# Designing a minibinder for a trypanosomatid autophagy-related protein

The target is an autophagy-related protein from Trypanosomatidae, possibly a single domain of it. The site is an exposed strand edge flanked by helices and loops.

Target sequence: MSAYHSSNPVEARRAECARLQAKYPGHVAVVVEAAEKAGSKVHFLALPRDATVAELEAAVRQALGTSAKKVTLAIEGSTPAVTATVGDIADACKRDDGFLYVSVRTEQAMGGIAGLCFASDSGGI

Starting 63-residue binder: QSFMERAREAAEEYLEKASMKKLIFILKEVGNVIFIQIIRMKNGRIMIYEEKKSGNTYTILLP

Backbone model:
Amino acid sequence: MSAYHSSNPVEARRAECARLQAKYPGHVAVVVEAAEKAGSKVHFLALPRDATVAELEAAVRQALGTSAKKVTLAIEGSTPAVTATVGDIADACKRDDGFLYVSVRTEQAMGGIAGLCFASDSGGI
Amino acid sequence: QSFMERAREAAEEYLEKASMKKLIFILKEVGNVIFIQIIRMKNGRIMIYEEKKSGNTYTILLP
Repeated sequence: MSAYHSSNPVEARRAECARLQAKYPGHVAVVVEAAEKAGSKVHFLALPRDATVAELEAAVRQALGTSAKKVTLAIEGSTPAVTATVGDIADACKRDDGFLYVSVRTEQAMGGIAGLCFASDSGGI
Repeated sequence: QSFMERAREAAEEYLEKASMKKLIFILKEVGNVIFIQIIRMKNGRIMIYEEKKSGNTYTILLP
């Protein structure tokens, strides 16, 4: 369940989506939230309709400021193909407010060499 | 040499050390917006900014 979706009335969410789409014509409005961390900061993105999932992932990495080895995106519980376009995904999966909702999981790099952290997880407790 | 001139020269040296596909680090307040950074990509750029009133951060992929 998206915290932005559940914490904001639909009219406010629609107004924000419309504002972004007016400011960036031809862009898809996206809400990105961390999958494993309740109360995490919401990130708003706008990408051209022809942007690929690979470009969406790059934008998400920059929005989070992450150097994580792996970033996994989920839209309605499924990871989209990296070659799909954001526009096609939004046409199929945008919510009642016009936003495409994306959940993200990150896997932290270990040390100065790319690798897995031994004790790392989504923050357990 | 003025303080502003020295600051500009330092910023230009810093940008030259960064890759040309990355990064103008601009913390500049323009009205309701604080610009955070611009990242160059092969087919466009990513612009990141924060709106003061909402505290929301926006990441825009521009062609």

All structures and outcomes here come from computation, not measurement. Initially, the binder's third strand pairs with the backbone of target Phe44 and Ala46. Each variant is made from the running best, and its change is carried forward only where stated.

## 1. Y58W

Binder Tyr58, in the third strand, hydrogen-bonds to target Glu16 and Arg19 and rests against Glu16, Leu20 and Phe44. How does tryptophan compare?

Result: It scores level with the start. Tryptophan keeps the Leu20 and Phe44 contacts but neither hydrogen bond. The binder shifts, and new contacts elsewhere may offset the losses.

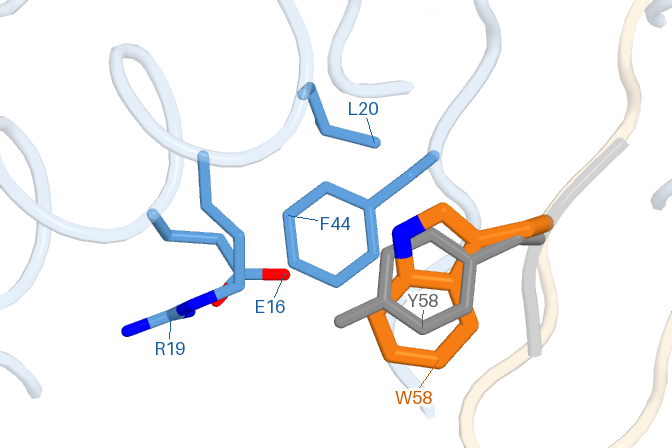
Y58W, with the old side chain gray, the new one orange, and target Glu16, Arg19, Leu20 and Phe44 blue. Each close-up shows one of several predicted models, with close polar atoms joined by dashes; some don't hold up in repeat predictions, and the text doesn't count them.

## 2. I39V

In the first strand, binder Ile39 lies against target Gln62. What does removing one carbon do?

Result: The variant scores above the start and becomes the running best. Valine only grazes Gln62, and binder Ile46 and Ile48 lose their contacts. The smaller side chain may permit the shifted pose, where binder Gln37, Asn43 and Arg45 make polar contacts with target Gln62, Glu55 and Asp50, respectively.

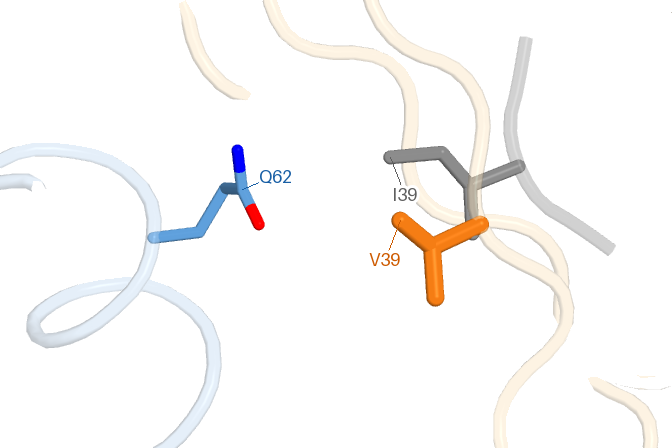
I39V beside target Gln62.

## 3. S54D

Binder Ser54 sits in a loop without lasting target contact. Does a negative charge matter here?

Result: The variant roughly ties the running best. Aspartate also finds no partner, which probably explains the tolerance.

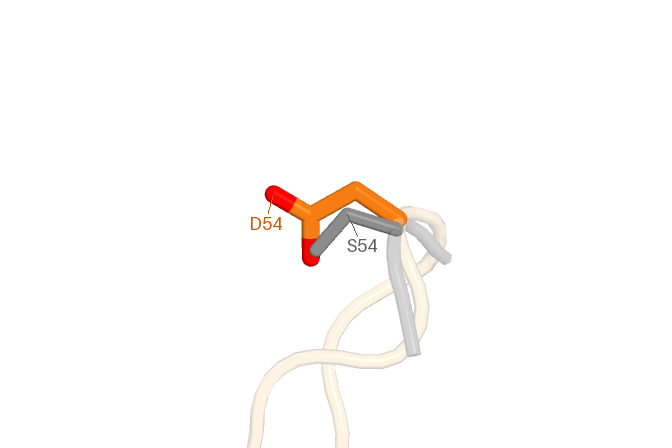
S54D, with no target residue nearby.

## 4. E9K

Binder Glu9, in the first helix, does not engage the target. What follows from reversing its charge?

Result: Predicted binding is about unchanged. Lysine likewise stays clear, probably too distant for its charge to count, although binder Tyr58 stops packing against target Glu16.

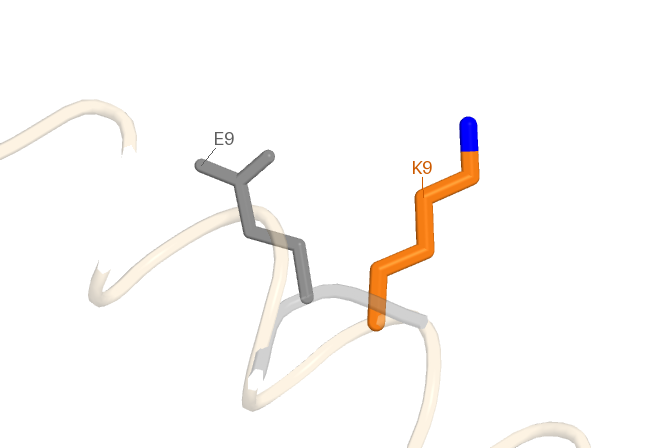
E9K, with no target residue in range.

## 5. F25P

Binder Phe25, in the second helix, has no consistent target contact. How does proline fare?

Result: Expected to be a much stronger binder, this variant becomes the running best. Proline stays off the target, but the pose moves. Binder Val30 gains a backbone hydrogen bond with target Lys23, while binder Val39 and Met41 settle against target Gln62 and Ala58. The three polar contacts gained with I39V disappear. Proline restricts the backbone and may reshape the helix, helping indirectly.

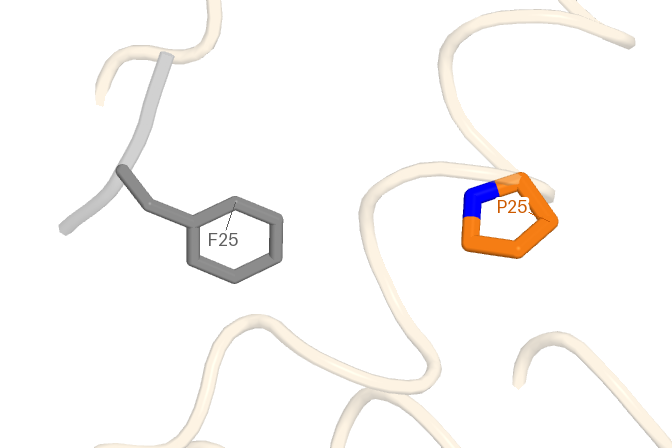
F25P, with the old binder overlaid on the new pose and no target residue nearby.

## 6. P63N

The binder's terminal Pro63 rests on target Pro48. What happens with asparagine?

Result: It scores far below the running best. Asparagine still touches Pro48, but binder Phe3, Val30 and Met41 lose contacts with target Tyr24, Lys23 and Glu55. Proline's rigidity may help seat the wider interface.

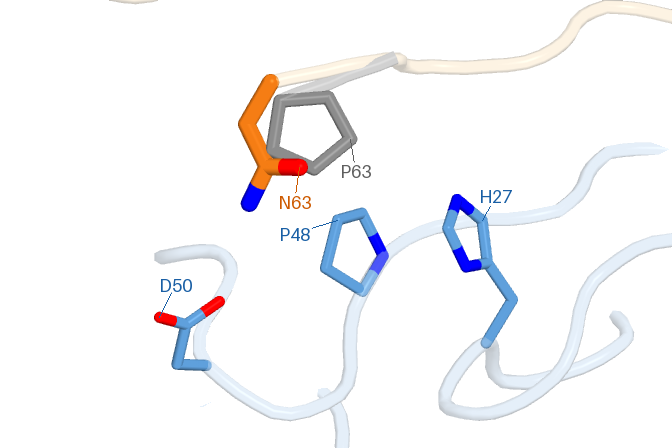
P63N with target His27, Pro48 and Asp50.

## 7. M41N

Binder Met41, in the first strand, lies across target Glu55 and Ala58. How does a shorter, polar side chain compare?

Result: A much weaker binder is expected. Asparagine holds neither contact, and binder Phe3 and Met4 leave target Tyr24. It probably lacks the reach and nonpolar surface to cover this patch of helix.

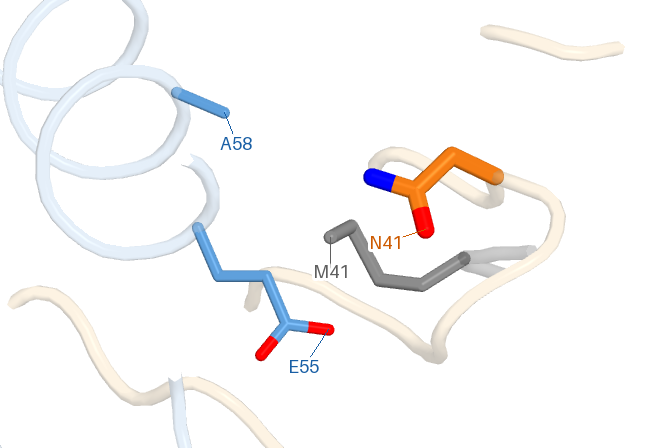
M41N beside target Glu55 and Ala58.

## 8. V39T

Binder Val39 meets target Gln62 from the first strand. What does the similarly shaped threonine do?

Result: The variant scores on a par with the running best. Threonine keeps the packing and adds a hydrogen bond to Gln62, while binder Met41 loses target Ala58. Small size may matter more here than polarity.

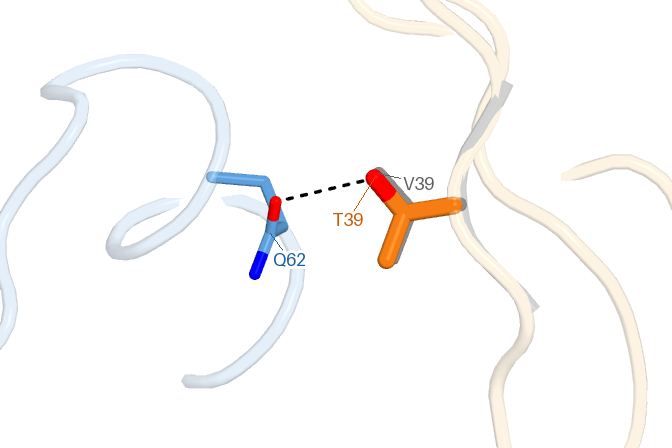
V39T next to target Gln62.

## 9. M4S

From the first helix, binder Met4 leans on target Tyr24. What is the effect of serine?

Result: This variant scores far below the running best. Serine makes no lasting contact, and binder Val30, Met41 and Pro63 each lose one. A long nonpolar side chain against the tyrosine ring likely anchors this helix.

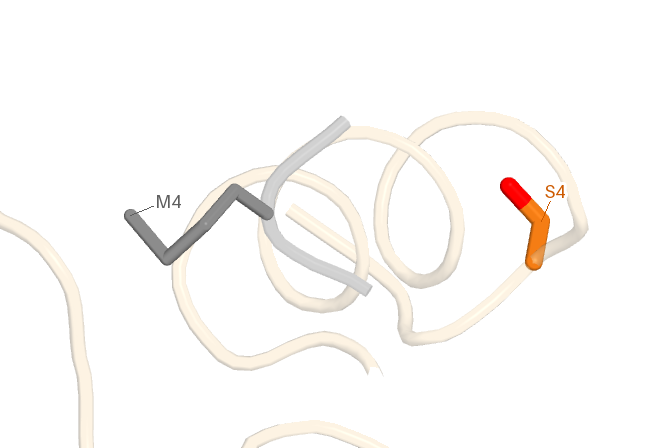
M4S, with the old binder overlaid on the new pose and no target residue in range.

## 10. M41R

Binder Met41 covers target Glu55 and Ala58. How does a long, positively charged replacement fare?

Result: The variant is expected to be a much weaker binder. Arginine only brushes Ala58 and forms no salt bridge with Glu55. Together with M41N, this suggests that the position needs nonpolar packing as well as length.

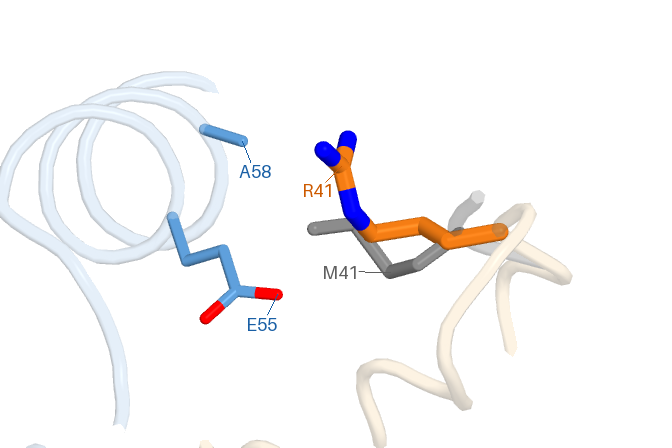
M41R with target Glu55 and Ala58.

## 11. I48M

In the running best, binder Ile48 touches target Gln62 from the second strand. What does methionine change?

Result: It scores about the same. Methionine leaves Gln62 and skims target Tyr24. Binder Phe3 and Met4 gain contacts with target Lys23 and His27, perhaps balancing losses at binder Val30, Val39 and Met41.

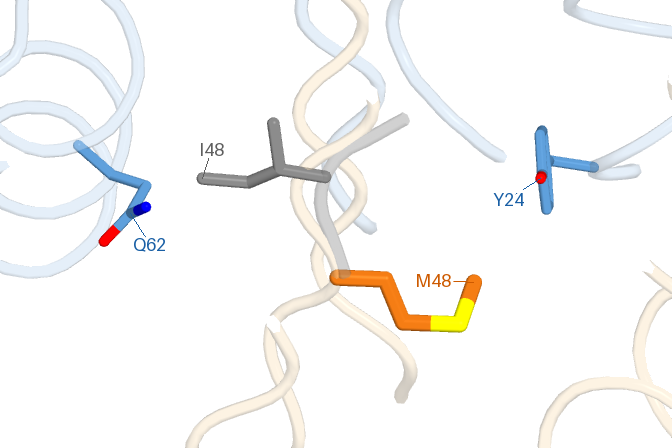
I48M with target Tyr24 and Gln62.

## 12. N43S

Binder Asn43, in a loop, just reaches target Glu55. How does serine compare?

Result: Expected binding stays much the same. Serine hydrogen-bonds to Glu55, but such a bond may gain little over bonding with water.

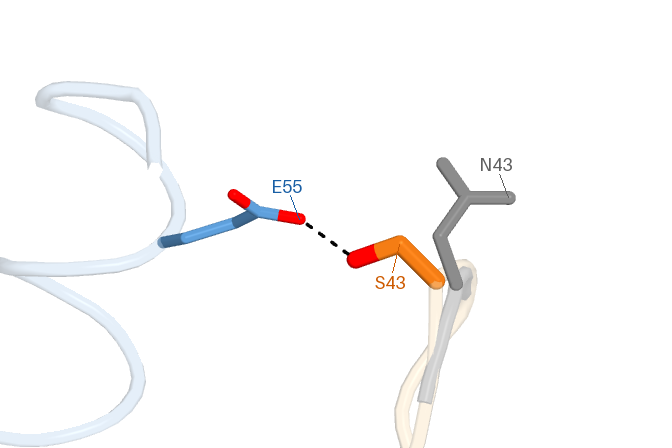
N43S beside target Glu55.

## 13. T59V

Binder Thr59, in the third strand, pairs with the backbone of target Phe44 and Ala46 and touches Leu45 and Ala63. What happens when a methyl replaces its hydroxyl?

Result: The variant scores far below the running best. Valine keeps those contacts and adds target Ala59, while binder Val30 loses its bond with target Lys23. The local contacts do not explain the drop.

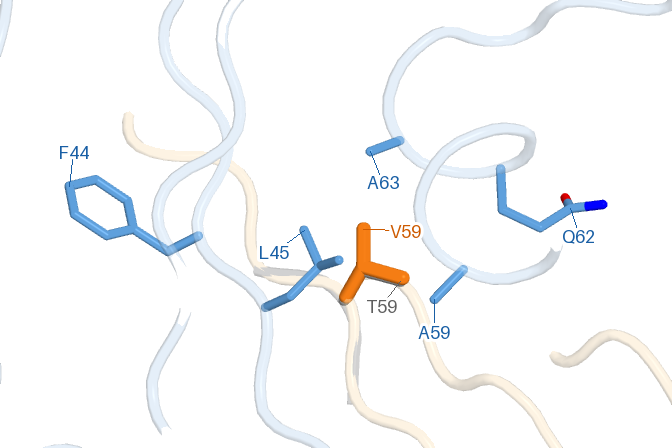
T59V among target Phe44, Leu45, Ala59, Gln62 and Ala63.

## 14. T57Y

In the same strand, binder Thr57 hydrogen-bonds to target Lys41 and pairs with the backbone of target Phe44. What does tyrosine do?

Result: A far weaker binder is predicted. The backbone pairing survives, but packing replaces the Lys41 hydrogen bond. The pose shifts, perhaps to accommodate the bulky ring, and binder Phe3, Val30 and Met41 lose contacts.

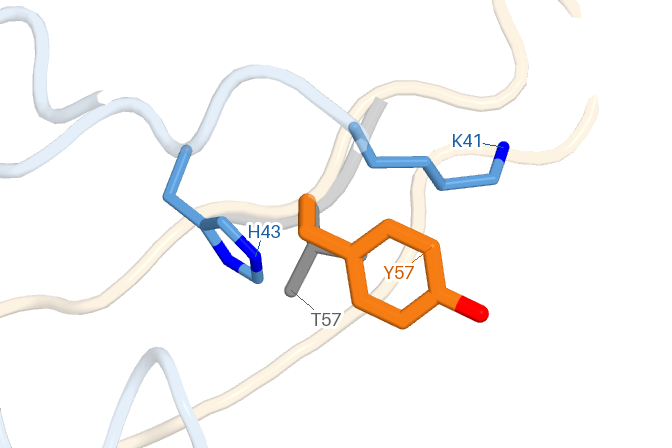
T57Y near target Lys41 and His43.

## 15. Y49I

Binder Tyr49, in the second strand, hydrogen-bonds to target Tyr24. How does isoleucine fare?

Result: It scores about level with the running best. Isoleucine cannot make that bond and instead meets target Gln62. Contacts elsewhere are both gained and lost, and may roughly cancel.

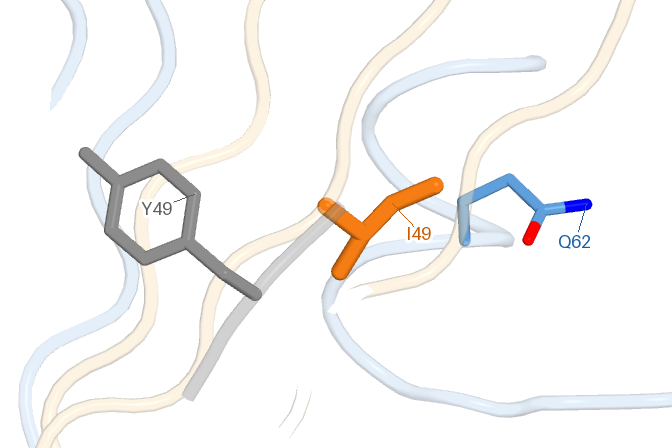
Y49I near target Gln62, with the old binder overlaid on the new pose.

## 16. K42Y

Binder Lys42 occupies a loop and has no regular target partner. What follows from placing tyrosine there?

Result: The variant scores far below the running best. Tyrosine finds no steady partner either, but the binder shifts, giving up the contacts gained with F25P and recovering the earlier polar ones. This loop may influence which pose is adopted.

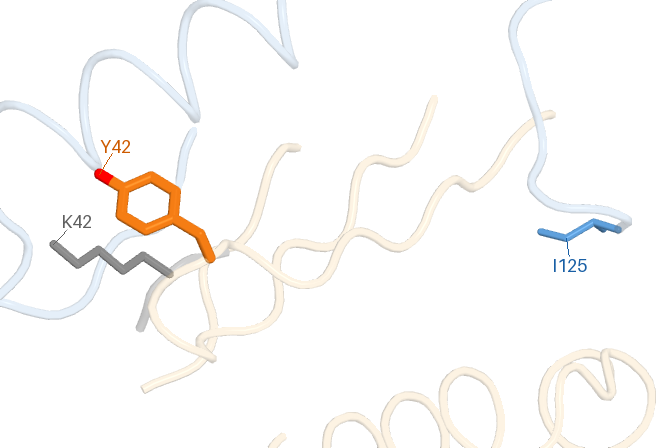
K42Y with target Ile125.

## 17. F3L

Binder Phe3, in the first helix, sits against target Tyr24. What happens with leucine?

Result: Little changes in predicted binding. Leucine lies against target Lys23 instead, and binder Met4 picks up target His27, suggesting that another nonpolar side chain can find comparable packing.

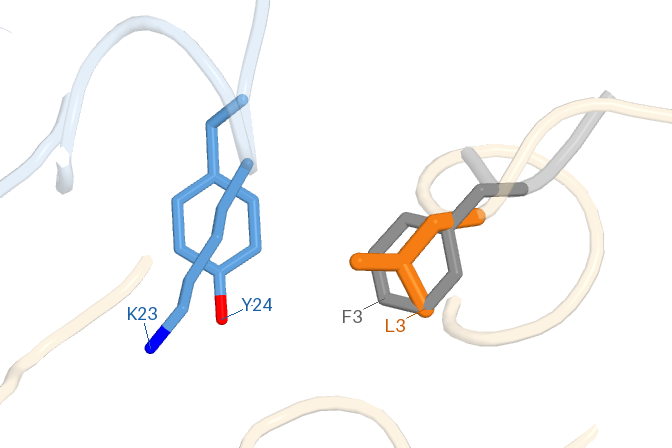
F3L beside target Lys23 and Tyr24.

## 18. E29Q

Binder Glu29, in the second helix, makes no persistent target contact. Does removing its charge matter?

Result: The variant is expected to be a much weaker binder. Glutamine also stays off the target. Binder Glu51 gains a salt bridge with target Lys23, while binder Phe3, Val30 and Met41 lose contacts. The effect seems indirect, and its cause is unclear.

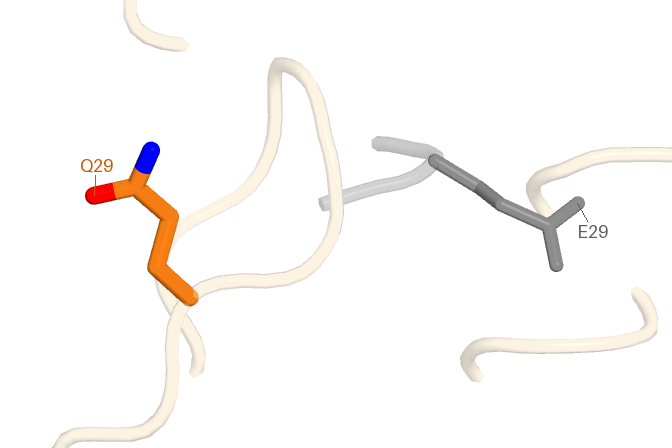
E29Q, with the old binder overlaid on the new pose and no target residue nearby.

## What the predictions favor

The overall best design, F25P/I39V, scores far above the start, and its interface is predicted with confidence.

Final sequence: QSFMERAREAAEEYLEKASMKKLIPILKEVGNVIFIQIVRMKNGRIMIYEEKKSGNTYTILLP

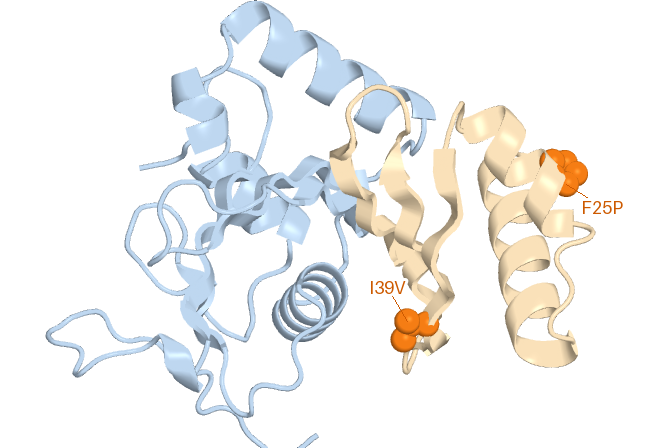
The final complex, with the target pale blue, the binder pale orange and the F25P/I39V side chains as orange spheres.

The predictions favor a binder strand, residues 57 to 61, paired with target Phe44 and Ala46. Along it, threonine is preferred to tyrosine at 57 and to valine at 59, while either tyrosine or tryptophan at 58 covers target Leu20 and Phe44.

Around that strand, the models favor long nonpolar side chains: binder Met4 on target Tyr24, and binder Met41 on target Glu55 and Ala58. A small branched residue at binder position 39 suits target Gln62, and binder Pro63 suits target Pro48. Binder Pro25, Glu29 and Lys42 appear to support the pose without steady contacts of their own.

Binder positions 3, 9, 43, 48, 49 and 54 tolerate the changes tried, and an added hydrogen bond does not by itself improve predicted binding. The models argue against polar replacements at binder positions 4, 41 and 63, bulky rings at 42 and 57, and removing the charge at 29.